Side-chain preferences of an antibody Fv against UPF0237 protein BN140_2430

The target, UPF0237 protein BN140_2430 or possibly one domain of it, has the sequence: MSKTIITVVGKDAVGIIAKICTYLADNRVNVEDISQTIVQGYFNMMMIVDTSGSSKPYAGMVTELEDLGDEIGVKIRCQREDIFTKMHRI

The starting antibody Fv has the sequence: VH: EVQLVESGGGLVQPGGSLRLSCAASGFTIYKQWMHWVRQAPGKGLEWVASIFPAIGLPSYADSVKGRFTISADTSKNTAYLQMNSLRAEDTAVYYCARESDSVDEDSDDVYRILYWGQGTLVTVSS VL: DIQMTQSPSSLSASVGDRVTITCRASQSDISYLAWYQQKPGKAPKLLIYSTSSLQSGVPSRFSGSRSGTDFTLTISSLQPEDFATYYCQQENFALLRLTFGQGTKVEIK

The two are predicted to dock like this:
């Protein structure tokens, strides 16, 4: 299981999706699903991605995504699907 | 040593205002989630507000939205809670807390609220 | 709206007892659940994070688990210093919200 949930929250959505997706493509991370909405007046985007093709360690990818978020003015948080799936199981 | 020290609590009449401060030392609040959590006498914990100072993402519980404002001054390494239009039900001990916002190599993608201040008492009474 | 329903609200137990406390999530999309201990006049102390991970310095008699939508804190053999109030806490980053359970007071029998 190499799926990750990426959540992006911030005030400005312009160019954010492109920059994040470019990072993911450069690291051979496949985007399987994207959803976007407004939460408490902020842009919110949730992505389900498959990291199985990436050579980068998970912690390194998380750090680089968090640093990218700082650069573009959004907060990015990553959660592994294994944790998410375990919490949703019946 | 990580420390959080709240101040600014006190007695205030309904409809009044107070500003709470959370002075941080041992770390820089800039890239940390800072939380305010309150506890009314004899009651449980209630989340009030949060901020990520680096990009200014304030969020609020429904019970305080529109009345309270969370802010941060990174040059003073201090978070604030401006409380306006205070009500009797706002009477509580107010805690400041820090949430780790990153994983390390030995942890999975885990975030945790480990560090708490001592609390400051706010009493809203005639 | 996200709610954490914690049960029981209080319990009485003796030293050496096995104690279980349950939090039920109202929605299945929570990502992280934590457990805290609080003694009178003190700030909360983190015990368990990420459902089952034991915080450094916390005795191994504390454990966390999940079954379906129910999250459980277990004290395998209650000690005198464990008489306190316990809270679960969930964080929903997508909604930028934290939620605490109502608390469970563990009292000496």
């Amino acid at each position: 299981m190499s799926k990750t949930i990426i959540t992006v929250v911030g005030k400005d959505a312009v160019g954010i999706i492109a920059k994040i997706c470019t990072y993911l493509a450069d690291n051979r991370v496949n985007v399987e699903d994207i959803s976007q909405t407004i939460v408490q007046g902020y842009f919110n985007m949730m992505m389900i991605v498959d990291t199985s093709g990436s050579s980068k360690p998970y912690a390194g990818m998380v750090t680089e995504l968090e640093d990218l978020g700082d650069e573009i003015g959004v907060k990015i948080r990553c959660q592994r699907e294994d944790i998410f799936t375990k919490m949703h199981r019946i | 040593e990580v420390q959080l020290v709240e101040s600014g609590g006190g007695l205030v009449q309904p409809g009044g205002s107070l500003r709470l401060s959370c002075a941080a030392s041992g770390f820089t609040i800039y890239k940390q989630w800072m939380h305010w959590v309150r506890q009314a006498p004899g009651k449980g914990l209630e989340w009030v507000a949060s901020i990520f100072p680096a990009i200014g993402l304030p969020s609020y519980a429904d019970s305080v939205k529109g009345r309270f404002t969370i802010s941060a001054d990174t040059s003073k390494n201090t978070a604030y809670l401006q409380m306006n239009s205070l009500r009797a039900e706002d009477t509580a001990v107010y805690y400041c807390a820090r949430e780790s916002d990153s994983v390390d190599e030995d942890s999975d993608d885990v975030y945790r609220i480990l560090y708490w201040g001592q609390g400051t008492l706010v009493t809203v009474s005639s | 709206d996200i709610q954490m329903t914690q049960s029981p609200s209080s319990l009485s137990a003796s030293v050496g007892d096995r104690v279980t406390i349950t939090c039920r999530a109202s929605q299945s999309d929570i990502s992280y659940l934590a457990w805290y201990q609080q003694k009178p006049g003190k700030a909360p102390k983190l015990l368990i994070y990420s459902t089952s991970s034991l915080q450094s310095g916390v005795p191994s008699r504390f454990s966390g688990s999940r079954s379906g939508t129910d999250f459980t804190l277990t004290i395998s053999s209650l000690q005198p210093e464990d008489f306190a109030t316990y809270y679960c806490q969930q964080e929903n980053f997508a909604l930028l919200r934290l939620t605490f359970g109502q608390g469970t007071k563990v009292e000496i029998k």

The site spans a sheet and an adjoining helix of the target. The strands present Val9, Tyr42 and the basic pair Lys75 and Arg77, while the helix carries Tyr58, Val62 and the acidic Glu66, Asp67 and Asp70. Antibody residues are marked HC (heavy chain) or LC (light chain), unmarked residues belong to the target, and numbering is sequential along each chain. All structures are computer models, and every effect on binding is predicted from their scores, not measured.

The first design has tyrosine in place of HC Phe52 and threonine in place of HC Pro58, both in CDR-H2, and is superior to the start by the score. The tyrosine keeps the phenylalanine's contact with Lys75 and adds a hydrogen bond to Asp70. Proline only rests against Tyr42, whereas threonine hydrogen-bonds to it. Either new polar group could explain the gain, and both mutations are carried forward.

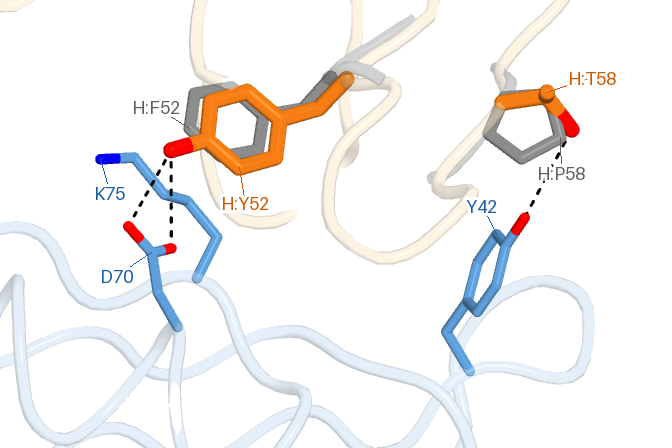
HC Phe52 to tyrosine and HC Pro58 to threonine beside Tyr42, Asp70 and Lys75, with old side chains gray, new ones orange and target residues blue. These views use one predicted model apiece and draw its polar contacts as dashes; the text goes by what most predictions agree on, which may be fewer bonds.

With aspartate in place of HC Trp33 and asparagine in place of LC Ser28, the next design is superior to the best design so far. The tryptophan only grazes Lys75 and Arg77, but the aspartate forms salt bridges with both. The asparagine meets His88, where serine had no stable contact. Charge pairing is the likelier cause, although the pose also shifts. Both mutations are kept.

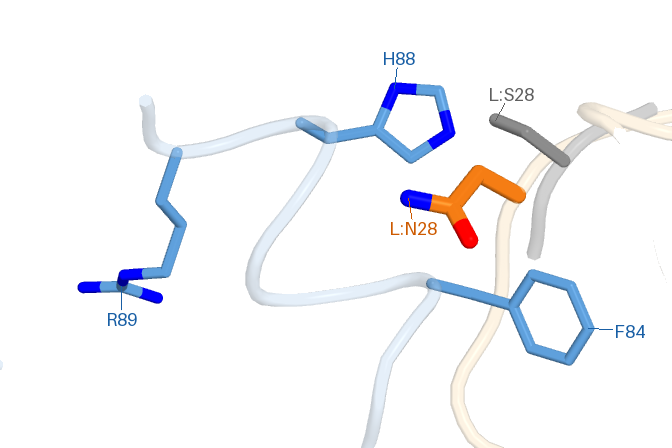
LC Ser28 to asparagine, with Phe84, His88 and Arg89.

Methionine in place of HC Asp104 and glutamate in place of HC Tyr111, both in CDR-H3, give an inferior score and are dropped. Position 104 has no lasting contact in either form. The tyrosine hydrogen-bonds to Glu66 and lies against Arg77, and the glutamate does neither in the shifted pose. Losing the ring probably matters, and an acid may be unwelcome near Glu66.

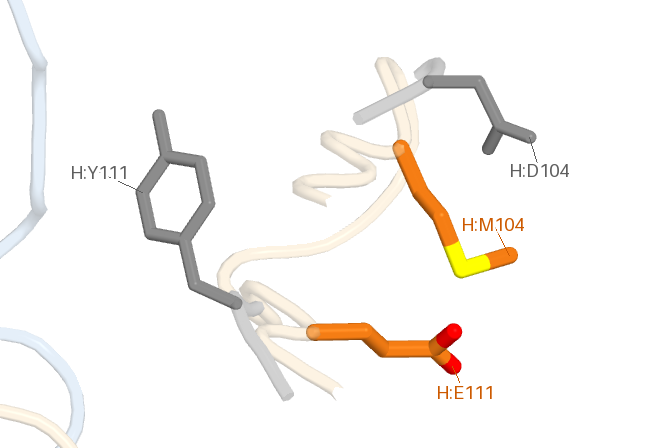
HC Tyr111 to glutamate and HC Asp104 to methionine, with the old binder laid onto the new pose and no target residue close enough to draw.

A design with arginine in place of HC Lys31 and tyrosine in place of HC Asp101 is superior by the score. The lysine pairs with Asp67 and Asp70; the longer arginine also reaches Glu66, and makes a backbone hydrogen bond with Arg77. The aspartate sits close to the like-charged Glu66, whereas tyrosine packs against Val62 and Arg77 and bonds to the Cys78 backbone. Both changes plausibly suit the acidic helix. The pose shifts, with HC Tyr30 taking over from HC Tyr52 at Asp70, and this becomes the best design so far.

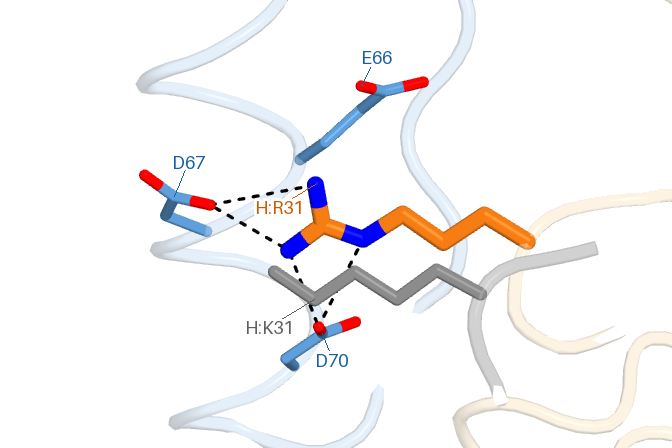
HC Lys31 to arginine, with Glu66, Asp67 and Asp70.

Glutamate in place of HC Asp33, together with tyrosine in place of HC Asp109, proves inferior and is not kept. The longer acid holds Arg77 but loses Lys75. The tyrosine lies against Tyr58, Ala59 and Val62, giving up the aspartate's hydrogen bonds to Tyr58 and the Arg80 backbone and its salt bridge with Arg80. The pose shifts, and either mutation could be responsible.

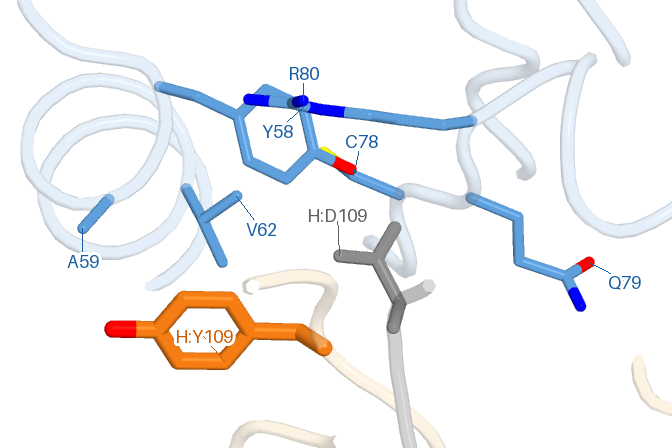
HC Asp109 to tyrosine, with Tyr58, Ala59, Val62 and Cys78 to Arg80.

The score is essentially unchanged by valine in place of HC Leu57 and serine in place of LC Asn28, so neither is adopted. Valine lets go of Lys75 but still covers Val9 and Tyr42, and nearby CDR-H2 residues gain hydrogen bonds, perhaps in compensation. The asparagine by now only brushes Arg89, so serine, without a stable contact, gives up little.

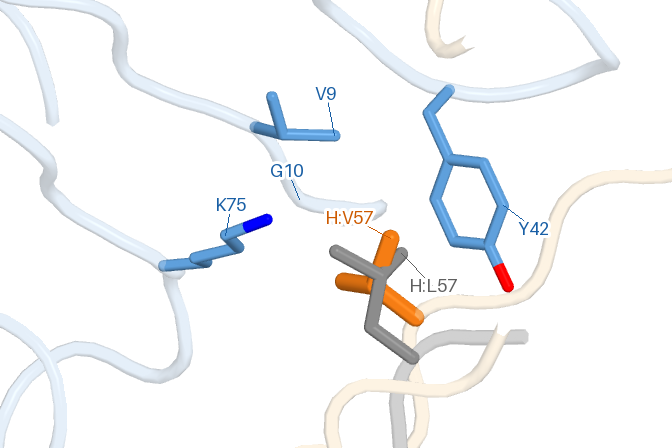
HC Leu57 to valine, with Val9, Gly10, Tyr42 and Lys75.

Isoleucine in place of HC Arg31 and tyrosine in place of LC Asp29 make a far inferior design, which is set aside. The antibody adopts a different pose, with the isoleucine against Val9 and Tyr42 and the arginine's salt bridges gone. The tyrosine scarcely reaches Ala59, and the aspartate had no firm contact. The basic residue may be what orients CDR-H1 toward the helix.

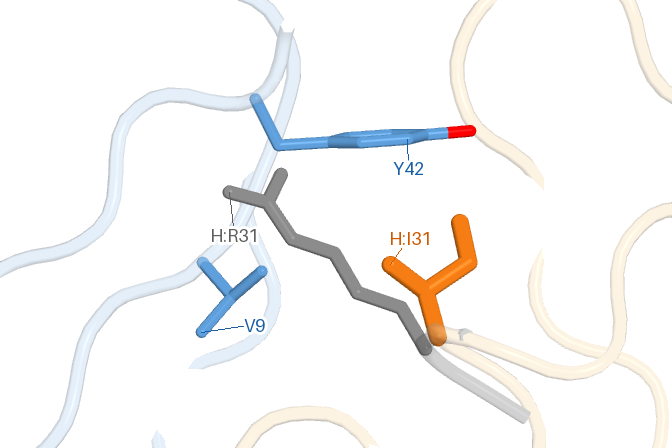
HC Arg31 to isoleucine beside Val9 and Tyr42, with the old binder laid onto the new pose.

With leucine in place of HC Tyr52 and isoleucine in place of HC Leu57, the design is far inferior by the score and is discarded. Position 52 still touches Lys75, while position 57 keeps Val9 and Tyr42 and trades Lys75 for Gly10 and Lys11. These modest changes hardly explain so large a drop, but the pose shifts and HC Tyr30 leaves Asp70.

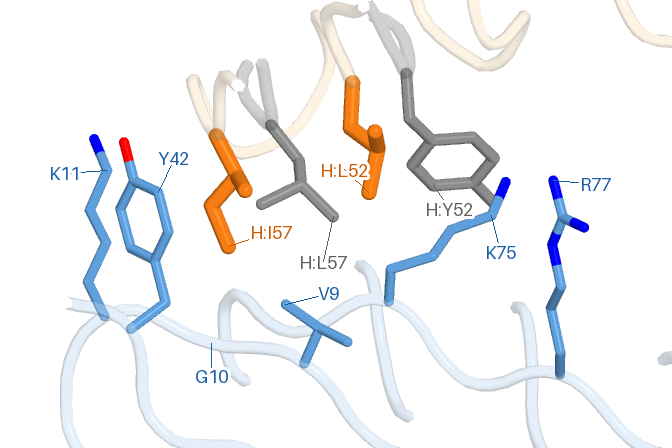
HC Leu57 to isoleucine and HC Tyr52 to leucine, with Val9 to Lys11, Tyr42, Lys75 and Arg77.

Tyrosine in place of HC Arg31 and tryptophan in place of HC Asp33 score as far inferior and are not retained. No reliable pose emerges, so the new contacts are unknown. Removing the partners of both the acidic helix and the basic strand presumably leaves CDR-H1 little to hold.

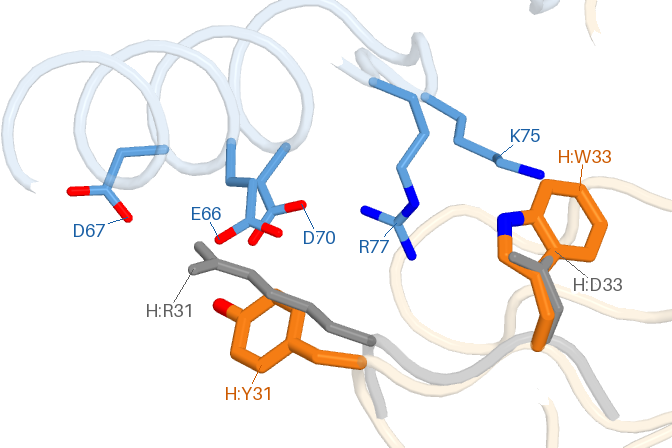
HC Arg31 to tyrosine and HC Asp33 to tryptophan, laid onto the earlier pose beside Glu66, Asp67, Asp70, Lys75 and Arg77.

Pairing tyrosine in place of HC Arg31 with phenylalanine in place of HC Tyr52 is far inferior, and the pair is dropped. The new tyrosine hydrogen-bonds to Asp70 but cannot form the arginine's salt bridges. Phenylalanine preserves the contact with Lys75, which points to the lost charge as the main cost.

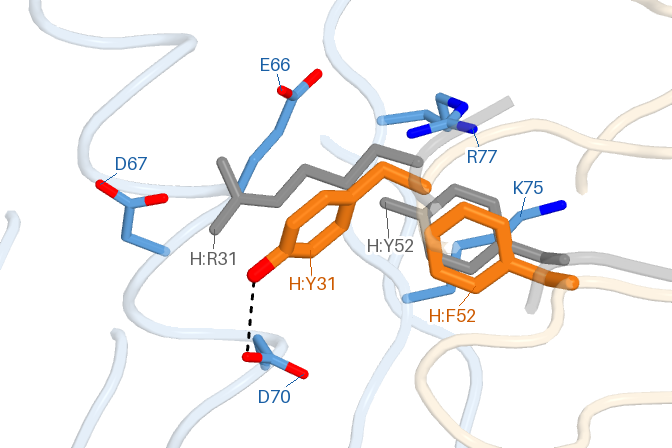
HC Arg31 to tyrosine and HC Tyr52 to phenylalanine, with Glu66, Asp67, Asp70, Lys75 and Arg77.

Methionine in place of HC Ile55 and glutamate in place of LC Thr51 are inferior by the score and go no further. Like isoleucine, methionine covers Gly73 and Val74, but it leaves Lys75 for Asp70 and makes a backbone hydrogen bond with Lys11. HC Tyr30 loses Asp70, perhaps crowded out by the longer side chain. Neither LC residue engages the target steadily.

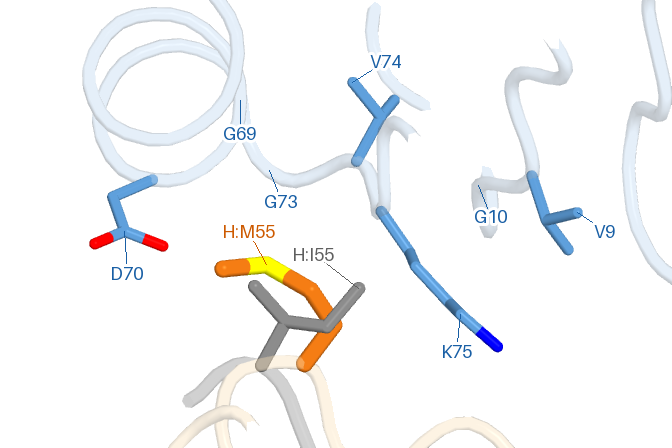
HC Ile55 to methionine, with Val9, Gly10, Gly69, Asp70 and Gly73 to Lys75.

A design bearing isoleucine in place of HC Tyr52 and tryptophan in place of LC Leu33 is far inferior and is not pursued. Isoleucine still meets Lys75, and tryptophan skims Met87, where leucine had no stable contact. The pose shifts, loosening HC Tyr30 and HC Arg31. As with leucine at HC 52, the missing ring may matter, though the bulky tryptophan could also disturb its own loop.

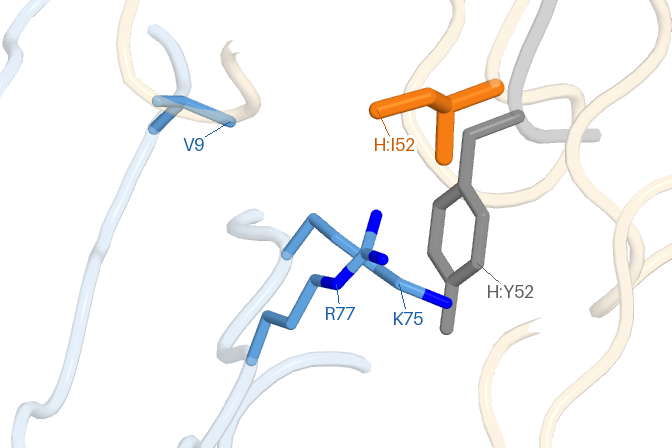
HC Tyr52 to isoleucine, with Val9, Lys75 and Arg77.

Threonine in place of HC Leu57, with serine in place of LC Ala94, yields an inferior design that is left behind. Threonine keeps Tyr42 but loses Val9 and Lys75, and HC Asp33 parts from Arg77. Position 94 is marginal in both forms. Since the similarly shaped valine is tolerated at HC 57, a hydroxyl may be ill suited to the nonpolar surface at Val9.

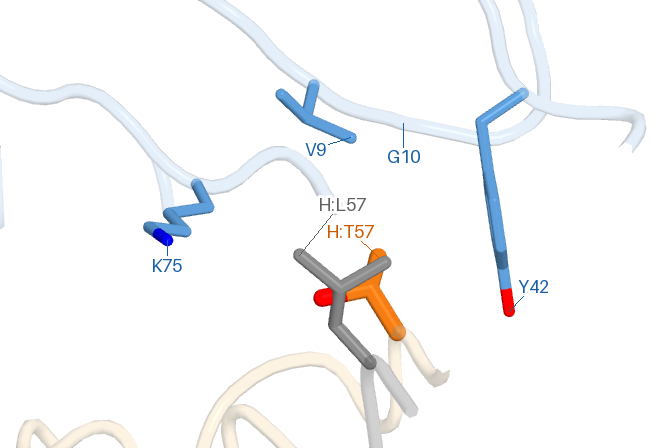
HC Leu57 to threonine, with Val9, Gly10, Tyr42 and Lys75.

The combination of tyrosine in place of HC Arg31 and glutamate in place of LC Ser31 is far inferior by the score and is not adopted. The tyrosine lies against Glu66 and Asp70 and hydrogen-bonds to Asp67, while the glutamate loses the serine's backbone hydrogen bond with Gln79. The recurring penalty with tyrosine at HC 31 suggests that neutral contacts cannot replace charge there.

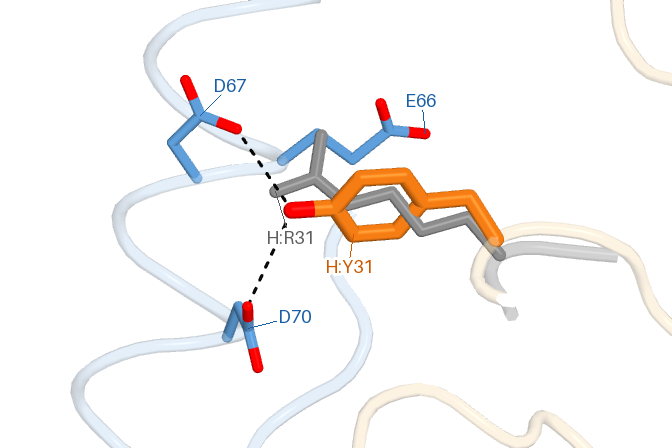
HC Arg31 to tyrosine, with Glu66, Asp67 and Asp70.

Valine in place of HC Thr58 and phenylalanine in place of LC Leu33 leave the score about level, and the best design so far stands. Threonine no longer hydrogen-bonds to Tyr42 in that design, and it and valine alike only graze the ring. LC 33 has no persistent contact either way, so little appears to be at stake.

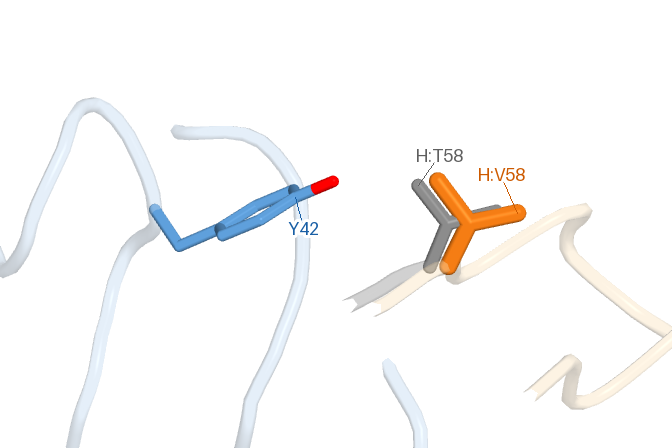
HC Thr58 to valine, with Tyr42.

Phenylalanine in place of LC Leu33 and valine in place of LC Thr51 give a comparable score and are not carried forward. The phenylalanine again stays clear of the target, while valine finds Met87, which threonine does not hold. Arg77 exchanges HC Arg31 and HC Tyr101 for HC Glu99, LC Glu91 and LC Phe93, so gains and losses may cancel.

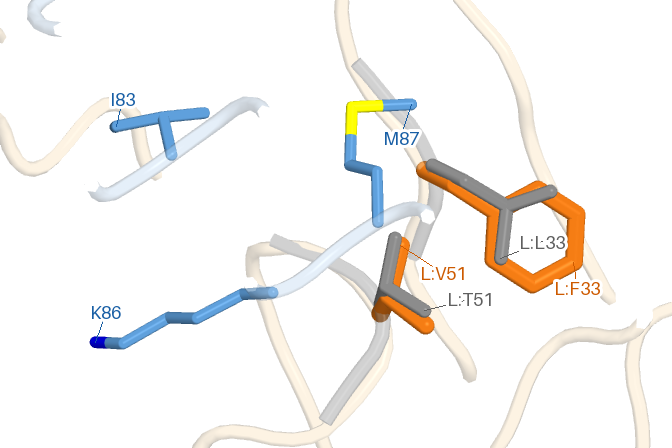
LC Thr51 to valine and LC Leu33 to phenylalanine, with Ile83, Lys86 and Met87.

With lysine in place of HC Arg31 and threonine in place of HC Asp109, the score is about the same, and neither is kept. Lysine loses Glu66 and Arg77 but still pairs with Asp67 and Asp70. Threonine gives up Arg80, yet keeps the hydrogen bond to Tyr58 and adds one to the Cys78 backbone. As the pose shifts, HC Tyr52 returns to Asp70. Positive charge at HC 31 and a small polar residue at HC 109 thus seem sufficient.

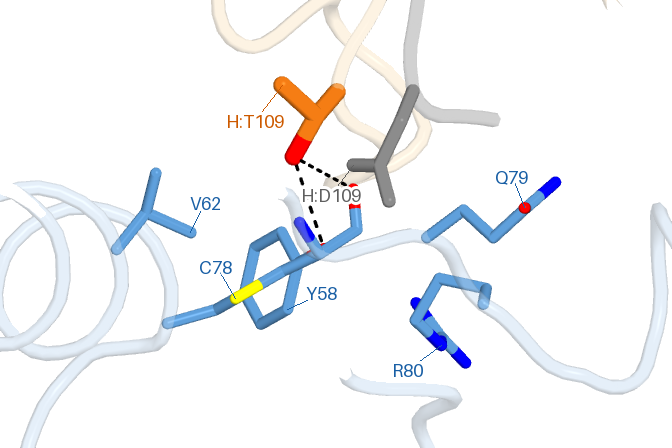
HC Asp109 to threonine, with Tyr58, Val62 and Cys78 to Arg80.

The best design overall is the fourth, with HC Arg31, Asp33, Tyr52, Thr58 and Tyr101 and LC Asn28 as its mutations. It is far superior to the start by the score, and its interface is predicted with confidence.

Its sequence is: VH: EVQLVESGGGLVQPGGSLRLSCAASGFTIYRQDMHWVRQAPGKGLEWVASIYPAIGLTSYADSVKGRFTISADTSKNTAYLQMNSLRAEDTAVYYCARESYSVDEDSDDVYRILYWGQGTLVTVSS VL: DIQMTQSPSSLSASVGDRVTITCRASQNDISYLAWYQQKPGKAPKLLIYSTSSLQSGVPSRFSGSRSGTDFTLTISSLQPEDFATYYCQQENFALLRLTFGQGTKVEIK

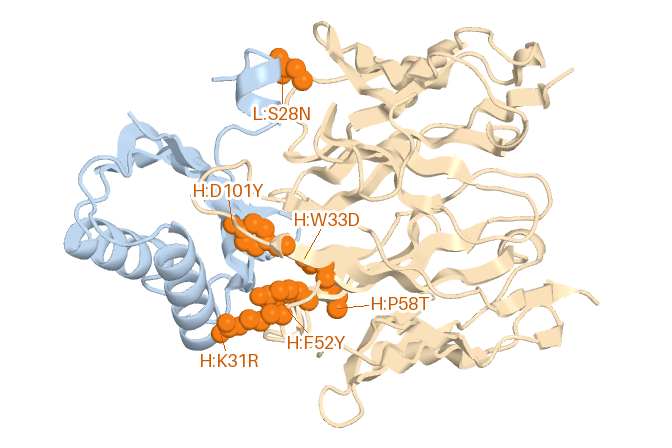
The whole final complex, with the target pale blue, the binder pale orange and side chains that differ from the start as orange spheres.

Although every mutation was made in a pair, the predictions consistently favor a heavy chain that answers the target's charges: arginine or lysine at HC 31 for the acidic helix, and aspartate at HC 33 for Lys75 and Arg77. Around these they favor tyrosines at HC 101 and 111 against Arg77 and the Cys78 backbone, an aromatic ring at HC 52 over Lys75, and a small hydrogen-bonding residue at HC 109 for Tyr58. Isoleucine suits HC 55 at Gly73 to Lys75, and leucine or valine suits HC 57 at Val9 and Tyr42, while LC 28 and HC 58 appear tolerant.

The predictions argue most clearly against a neutral residue at HC 31. More tentatively, they disfavor aliphatic residues at HC 52, larger residues at HC 33 and 109, a polar residue at HC 57, and acids at HC 101 or 111 near Glu66.